**Reading a nanobody interface on Cas2, one change at a time**

An isoleucine sits among lysines and arginines on a helix of Cas2, a greasy patch in a strongly basic neighborhood. Cas2 is a CRISPR-associated protein that works with Cas1 when bacteria store fragments of invading DNA. The binder here is a nanobody, which meets its target mainly through three loops, CDR1, CDR2 and CDR3. Structures and binding effects alike are computed here, not measured.

Target, Cas2: MLILVTYDVRTSSIGGTKRLRKVSKICQNYGQRVQNSVFECIVDSAQFTELKYTLEKTIDVQEDSLRFYRLGENHKNKVTHIGTKESIDIEDPLIF
Starting binder, a nanobody: QVQLAETGGGLVQPGGARTLSCAASESLDRFLLIGWYRQAPGKPRELVAEILVNGGTFYGDSLKGRFTISRDNAANTVNLQMNNLAPEDTALYYCNADGYNGNDEPDYWGQGTQVTVSS

Backbone model:
């Protein structure tokens, strides 16, 4: 199944930059970055459960937000992309 | 307090291989990320490799498949297999363990193990 993961980590909060890096690394393990804070993940039910659990343990629910969109099996007909697909991961310590 | 112990450093010839091991005083499943960083004299500390709690791996850009990180849950260790070593790989290698941010806990570092590749 295709899962769209979107996140907004408050980097100005205590530990925010570290949480953002961790969220990005978790998502990279399951899918492809398509926007700065948006990943397309192709996973089965067990992997989706693991992805949700790991991300929930990583964010601060008082500072951050996390969304999962289940696009199902026919996801190619549901996505239109215009422009460049490459995004700079601002959580990466090499970007400054 | 979590303790990390690095082993496997030492002197190696160019083209040689070496395995570093990081033993943790607590279960590896406690940490989100465990990995290896290195620092050569006069250079900043850089990422070598990391492994997620669920087995996903990440490597520093300059390593190009020469290094492999793995976890051994039975031994409670994270291992770094280094192949085709060159003088530029000479550095102090540190184990790092980083937990989930839910508790806002700092990450942990070992004391480091020296790897020296003779020129």
């Amino acid at each position: 199944m295709l899962i769209l993961v979107t996140y907004d980590v408050r980097t100005s909060s205590i530990g925010g930059t570290k949480r953002l890096r961790k969220v990005s690394k978790i998502c990279q393990n399951y899918g492809q970055r398509v926007q700065n804070s948006v990943f397309e993940c192709i996973v089965d039910s067990a992997q989706f459960t693991e992805l949700k659990y790991t991300l929930e343990k990583t964010i601060d629910v008082q500072e951050d937000s996390l969304r999962f969109y289940r696009l199902g099996e026919n996801h190619k007909n549901k996505v239109t992309h215009i422009g460049t697909k490459e995004s700079i991961d601002i959580e990466d310590p090499l970007i400054f | 307090q979590v303790q990390l112990a690095e082993t496997g450093g030492g002197l190696v010839q160019p083209g040689g291989a070496r395995t570093l091991s990081c033993a943790a005083s607590e279960s590896l499943d406690r940490f989100l990320l465990i990995g290896w960083y290195r620092q050569a004299p006069g250079k900043p500390r850089e990422l070598v490799a990391e492994i997620l709690v669920n087995g996903g791996t990440f490597y520093g850009d300059s390593l190009k498949g020469r290094f492999t990180i793995s976890r051994d849950n039975a031994a409670n260790t994270v291992n770094l297999q280094m192949n085709n070593l060159a003088p530029e790989d000479t550095a102090l290698y540190y184990c790092n363990a980083d937990g989930y941010n839910g508790n806002d806990e700092p990450d942990y570092w070992g004391q480091g193990t020296q790897v020296t590749v003779s020129s």

Residues are counted sequentially along each chain, not by an antibody scheme. The isoleucine is the target's I26. Around it lie the target's K18, R19, R21, K22 and K25, with Q28, N29 and Y30 further along and T54, K57, T58, I59 and D60 nearby. In the starting model, the binder's L32 and L52 cover I26, while its acids E50, D98 and D107 face the basic residues. Each mutant below is compared with the working design, meaning the best design so far.

1. D98->Q, within the CDR3 loop of the binder, is predicted to favor binding to the target. The working design now carries Q98. D98 forms salt bridges with the target's K18 and K22 and also rests against K22. Q98 is neutral and makes only slight contact with R21 and K22. The contacts do not explain the gain, since the visible change is a loss of charge pairing.

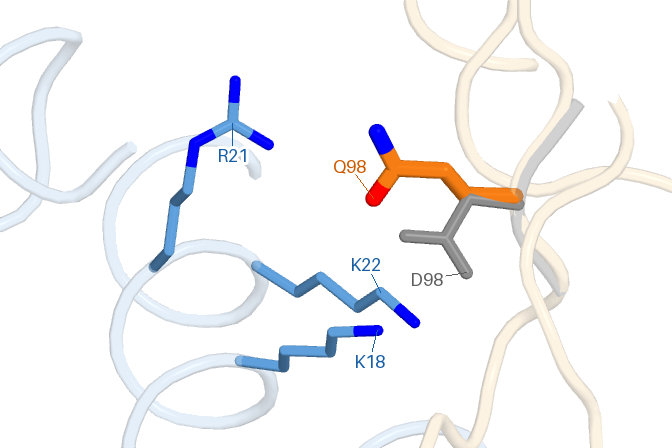
The D98->Q change, with the old side chain in gray, the new one in orange and the target's K18, R21 and K22 in blue. Here and below, any dashes link polar atoms that lie close in one sampled model; the text counts only contacts that most of the models share.

2. For G56->Y, in CDR2, the predicted outcome is a large loss of affinity. The working design keeps G56. This glycine has no side chain, and its backbone hydrogen-bonds to the target's N29. With Y56 the model finds no placement it can trust, so the new contacts cannot be read. A likely reason is that this spot has little tolerance for an added side chain.

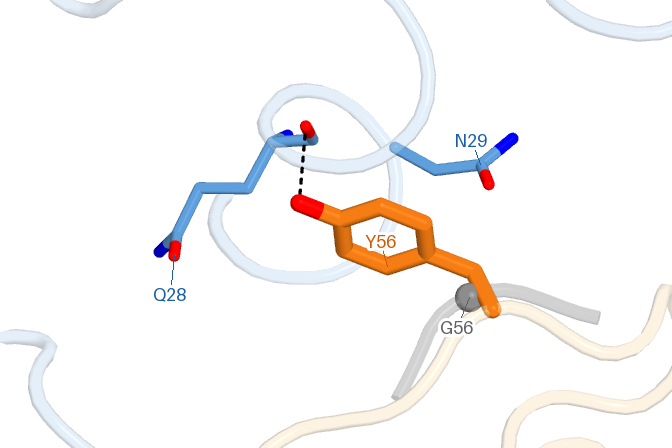
The G56->Y change, shown with the target's Q28 and N29.

3. By the model's reckoning, the N54->I mutant is about as good a binder as the working design, which stays unchanged. N54, in CDR2, hydrogen-bonds to the target's N29 and Y30 and touches Y30 and the target's E50. I54 cannot hydrogen-bond through its side chain, but it lies against N29, Y30 and that same E50. Elsewhere, the binder's N101 gains a hydrogen bond to K22. Perhaps the hydrophobic contact makes up for the lost polar one.

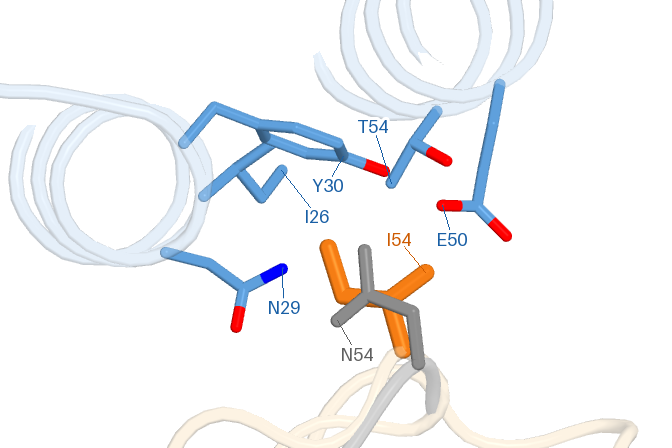
The N54->I change, shown with the target's I26, N29, Y30, E50 and T54.

4. Predicted binding strength for the L33->R mutant seems far lower than for the working design, so L33 stays. This CDR1 leucine sits against the target's K25. Once it becomes arginine, the model can no longer place the residue with confidence. The probable problem is charge: R33 brings a positive group to a surface already crowded with lysine and arginine.

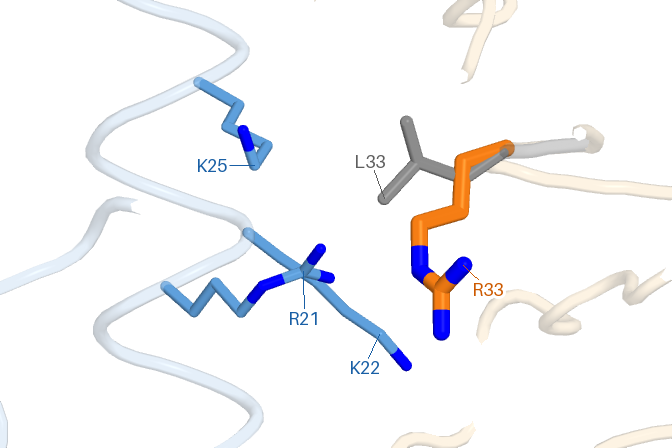
The L33->R change, with the mutant laid onto the earlier design's pose, beside the target's R21, K22 and K25.

5. E50->L, within the CDR2 loop, is predicted to disfavor binding to the target strongly. The working design keeps the binder's E50, which forms salt bridges with the target's R21 and K25 and rests against K25. L50 has no charge to offer either partner, and its modelled position is not reliable. Losing an acid that faces two basic residues is the likely cause.

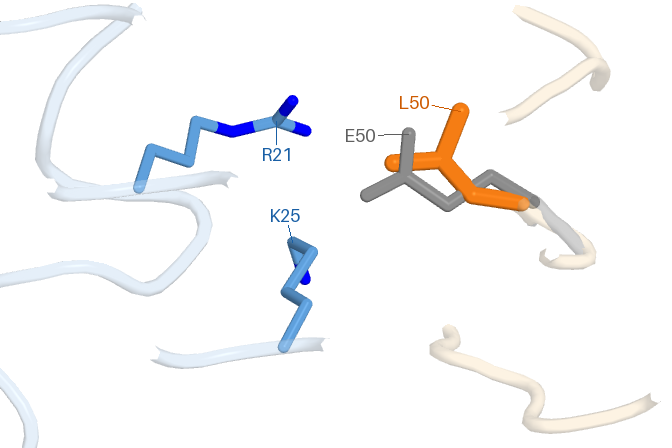
The E50->L change, with the mutant laid onto the earlier design's pose, beside the target's R21 and K25.

6. For G102->D, in CDR3, the predicted outcome is a gain of affinity. The working design now carries D102 along with Q98. G102 has no lasting contact with the target. D102 forms salt bridges with K18 and K22 and lies against K18. The new negative charge probably helps because it meets two positive ones.

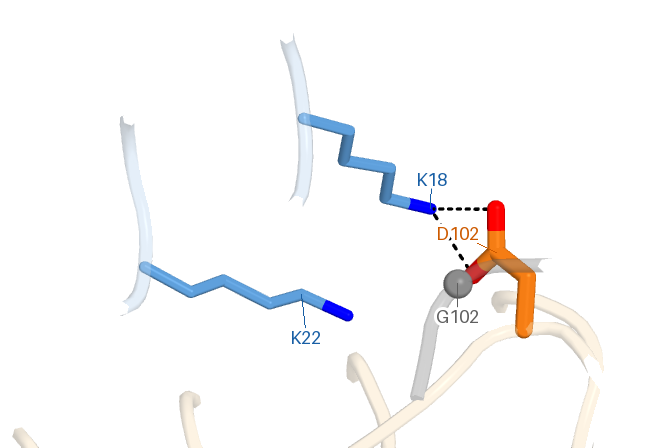
The G102->D change, shown with the target's K18 and K22.

7. By the model's reckoning, the L52->D mutant is a weaker binder than the working design, which retains L52. This CDR2 leucine covers the target's I26 and N29. D52 hydrogen-bonds to N29 but gives up I26. Around it, the binder's E50 no longer rests against K25 and F58 no longer touches Q28, though N101 now meets R19. A charged side chain is probably a poor replacement for a hydrophobic one beside isoleucine.

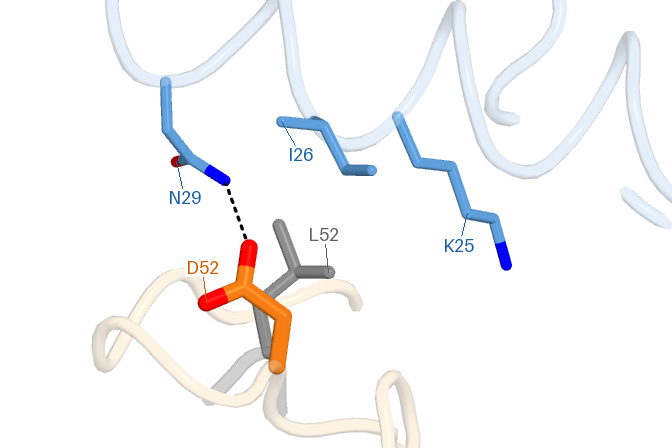
The L52->D change, shown with the target's K25, I26 and N29.

8. Predicted binding strength for the L32->H mutant seems far lower than for the working design, so L32 remains. L32, in CDR1, nestles against the target's K22 and I26. The model offers no dependable position for H32. Histidine is more polar than leucine, which likely makes it a worse partner for I26.

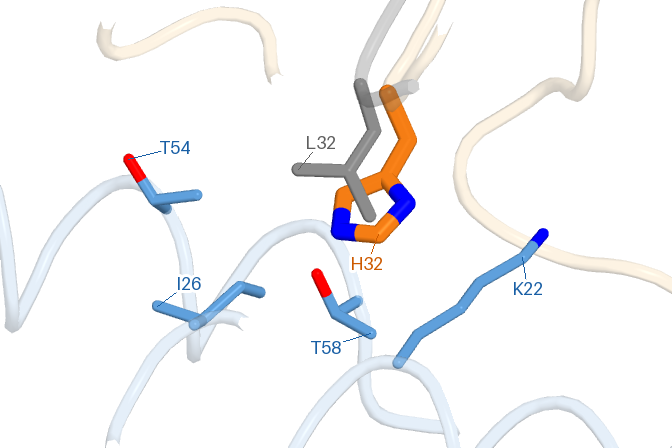
The L32->H change, shown with the target's K22, I26, T54 and T58.

9. F58->Q, within the CDR2 loop, is predicted to disfavor binding to the target strongly. F58 stays in the working design. Its aromatic ring lies over the target's K25 and Q28. Q58 keeps only a faint touch on K25 and loses Q28. Glutamine is polar and lacks a ring, so it probably cannot replace the broad hydrophobic surface of phenylalanine.

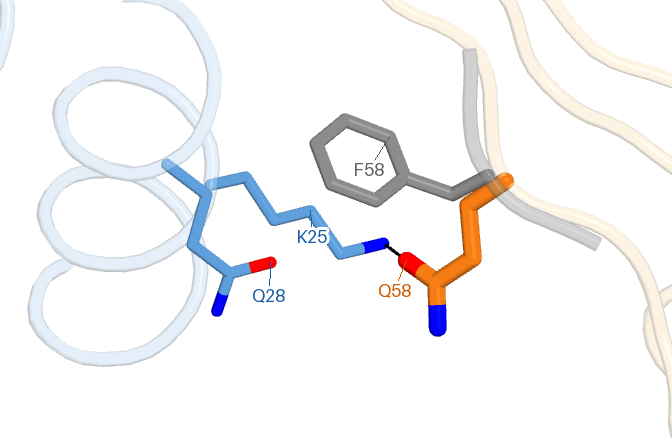
The F58->Q change, shown with the target's K25 and Q28.

10. For N54->K, in CDR2, the predicted outcome is essentially no change in affinity, and the working design keeps N54. Here N54 hydrogen-bonds to the target's Y30. K54 instead forms a salt bridge with the target's E50, and its backbone hydrogen-bonds to N29. In CDR3, Q98 now rests against K22 and the backbone of Y100 hydrogen-bonds to K22. New contacts seem to offset the lost one, much as they may with I54.

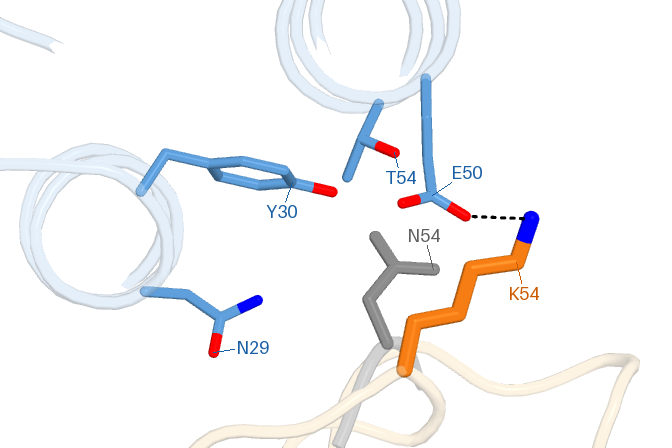
The N54->K change, shown with the target's N29, Y30, E50 and T54.

11. By the model's reckoning, the L52->F mutant is a stronger binder than the working design, which now carries F52, Q98 and D102. L52 touches the target's I26 and N29; F52 covers I26 and K25. The binder's N54 and F58 take up contact with N29, and Q98 with K22. In exchange, E50 loses its contacts with K25, and N54 its hydrogen bond to Y30. The larger aromatic side chain probably suits a site where a greasy residue adjoins a lysine.

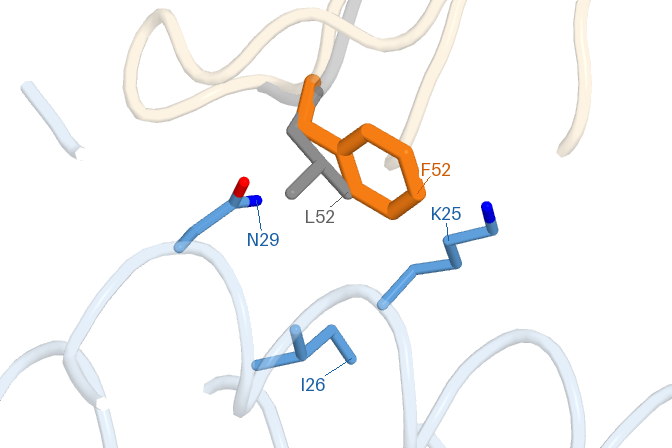
The L52->F change, shown with the target's K25, I26 and N29.

12. Predicted binding strength for the N101->F mutant seems far lower than for the working design, so N101 stays. The side chain of this CDR3 asparagine hydrogen-bonds to the target's backbone at T58 and I59. The model has no confident position for F101. Phenylalanine's side chain cannot form such hydrogen bonds, which may account for the loss.

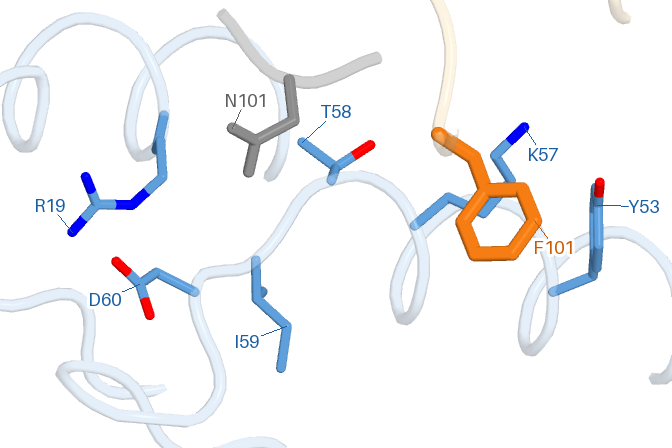
The N101->F change, with the mutant laid onto the earlier design's pose, beside the target's R19, Y53, K57, T58, I59 and D60.

13. F52->P, within the CDR2 loop, is predicted to disfavor binding to the target strongly. F52 is kept. It covers the target's K25 and I26, whereas P52 only grazes N29. Three polar contacts appear elsewhere: the binder's Y37 hydrogen-bonds to R21, E50 forms a salt bridge with K25, and N54 hydrogen-bonds to Y30. These do not seem to compensate for the lost aromatic surface.

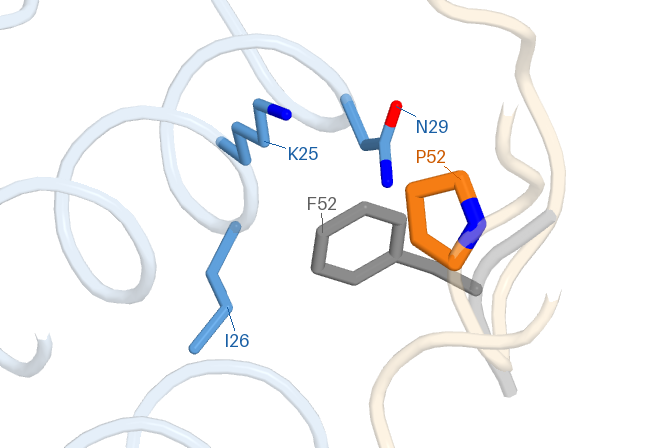
The F52->P change, shown with the target's K25, I26 and N29.

14. For N103->P, in CDR3, the predicted outcome is a loss of affinity, and the working design keeps N103. N103 makes only light contact with the target's D60, and P103 makes none that lasts. The larger shifts are next door: N101 loses its hydrogen bond to the backbone of T58, and D102 loses its contacts with K18. E50 pairs with K25, the Y100 backbone bonds to K22 and N101 touches R19 instead. Rigid proline may disturb its neighbors.

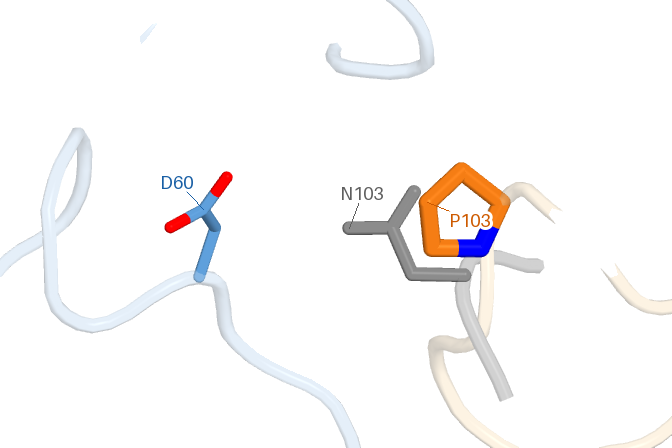
The N103->P change, shown with the target's D60.

15. By the model's reckoning, the D102->I mutant is a far weaker binder than the working design, where D102 remains. D102 forms salt bridges with the target's K18 and K22 and rests against K18. I102 is uncharged, and its modelled placement cannot be trusted. The likely cost is the loss of a negative charge facing two lysines.

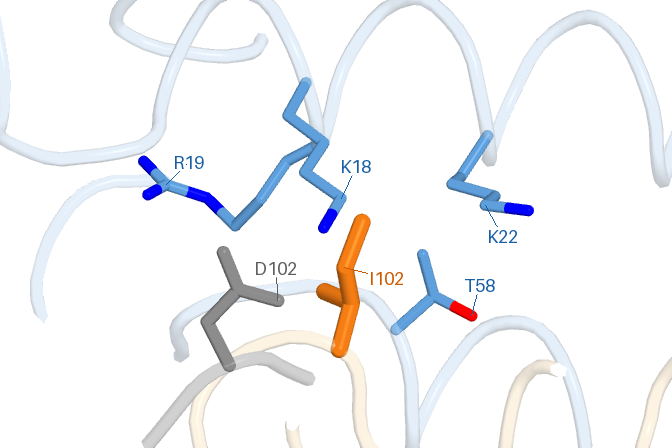
The D102->I change, shown with the target's K18, R19, K22 and T58.

16. Predicted binding strength for the G56->S mutant seems far lower than for the working design, so G56 stays. G56 barely meets the target's N29, while S56 rests squarely against it. Meanwhile the binder's N54 loses its contacts with N29 and Y30. Those losses alone may not explain so large a drop, because position 54 tolerates other changes. Even a small side chain seems unwelcome at 56.

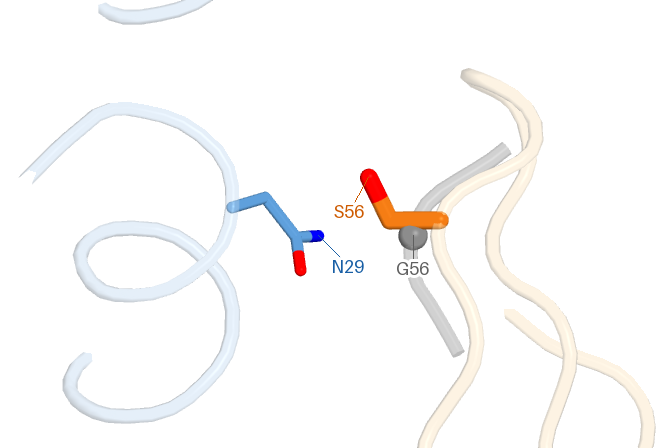
The G56->S change, shown with the target's N29.

17. G56->L, within the CDR2 loop, is predicted to disfavor binding to the target strongly, and G56 is retained. L56, like S56, gains contact with the target's N29. N54 again gives up its contacts with N29, but exchanges its packing against Y30 for a hydrogen bond. E50 also pairs with K25. The contacts leave the size of the loss unexplained, though it again follows the addition of a side chain.

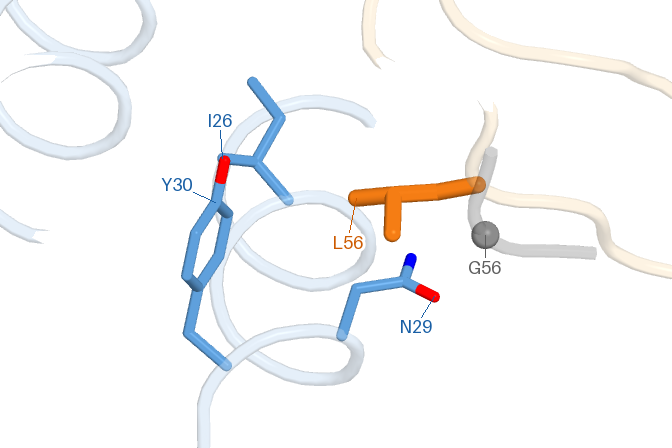
The G56->L change, shown with the target's I26, N29 and Y30.

18. For Y100->F, in CDR3, the predicted outcome is almost no change in affinity, and the working design keeps Y100. Both Y100 and F100 lie against the target's T54 and K57. The one listed loss is elsewhere, where Q98 no longer rests against K22. Since the two side chains differ only by a hydroxyl, that group probably matters little here.

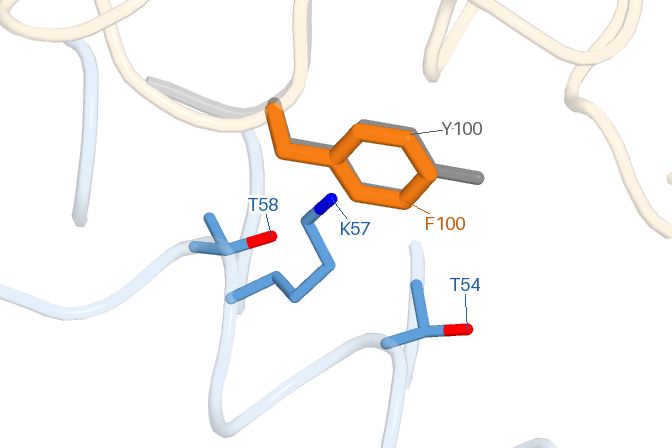
The Y100->F change, shown with the target's T54, K57 and T58.

19. By the model's reckoning, the Y100->M mutant is a weaker binder than the working design, which keeps Y100. M100 still touches the target's T54 and K57, adds Y53, and gains a backbone hydrogen bond to T58. The binder's E50 also pairs with K25. N101, however, shifts its hydrogen bonds from the backbone of T58 and I59 to that of K57. Methionine has no aromatic ring, which may be what is missed.

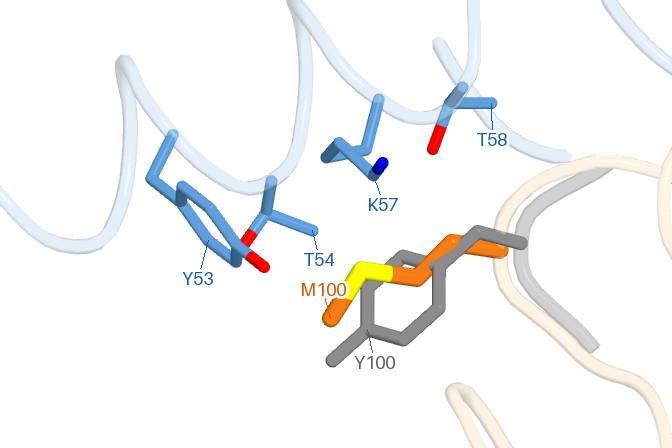
The Y100->M change, shown with the target's Y53, T54, K57 and T58.

The best design overall is therefore the starting nanobody with L52->F + D98->Q + G102->D. It is predicted to bind far better than the start, with moderate confidence in its modelled interface.

Final design: QVQLAETGGGLVQPGGARTLSCAASESLDRFLLIGWYRQAPGKPRELVAEIFVNGGTFYGDSLKGRFTISRDNAANTVNLQMNNLAPEDTALYYCNAQGYNDNDEPDYWGQGTQVTVSS

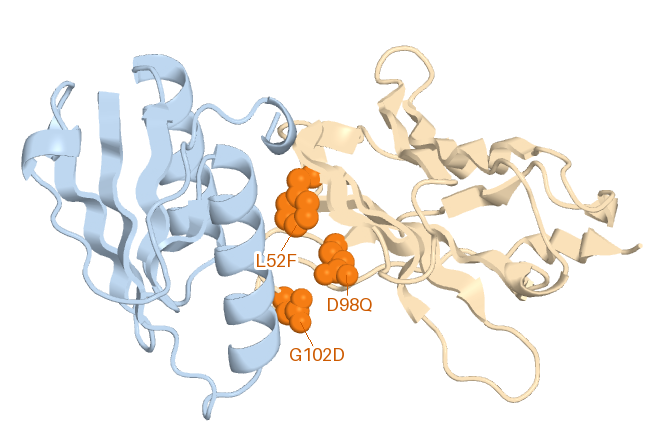
The whole final complex, with the target in pale blue, the binder in pale orange and the side chains that differ from the start as orange spheres.

What does this target want from a binder? Around I26, the predictions favor hydrophobic side chains: leucine at 32 and phenylalanine at 52, with aspartate and proline both disfavored at 52. Phenylalanine at 58, over K25 and Q28, is also favored over glutamine. Leucine at 33 should not give way to arginine, which adds positive charge to a basic surface.

Against the lysines and arginines, the predictions favor acids at 50 and 102. An acid is not favored everywhere, though: glutamine does better than aspartate at 98, for reasons the contacts leave open. D107 pairs with K18 in the model, but no change tests it.

Near T54 and K57, position 100 favors an aromatic ring, with or without the hydroxyl. Asparagine at 101 suits the exposed backbone of T58 and I59, and phenylalanine there is best avoided, as is proline at 103. Position 56 is best left as glycine, since serine, leucine and tyrosine all bring large predicted losses. Position 54 is forgiving: asparagine, isoleucine and lysine come out about equal.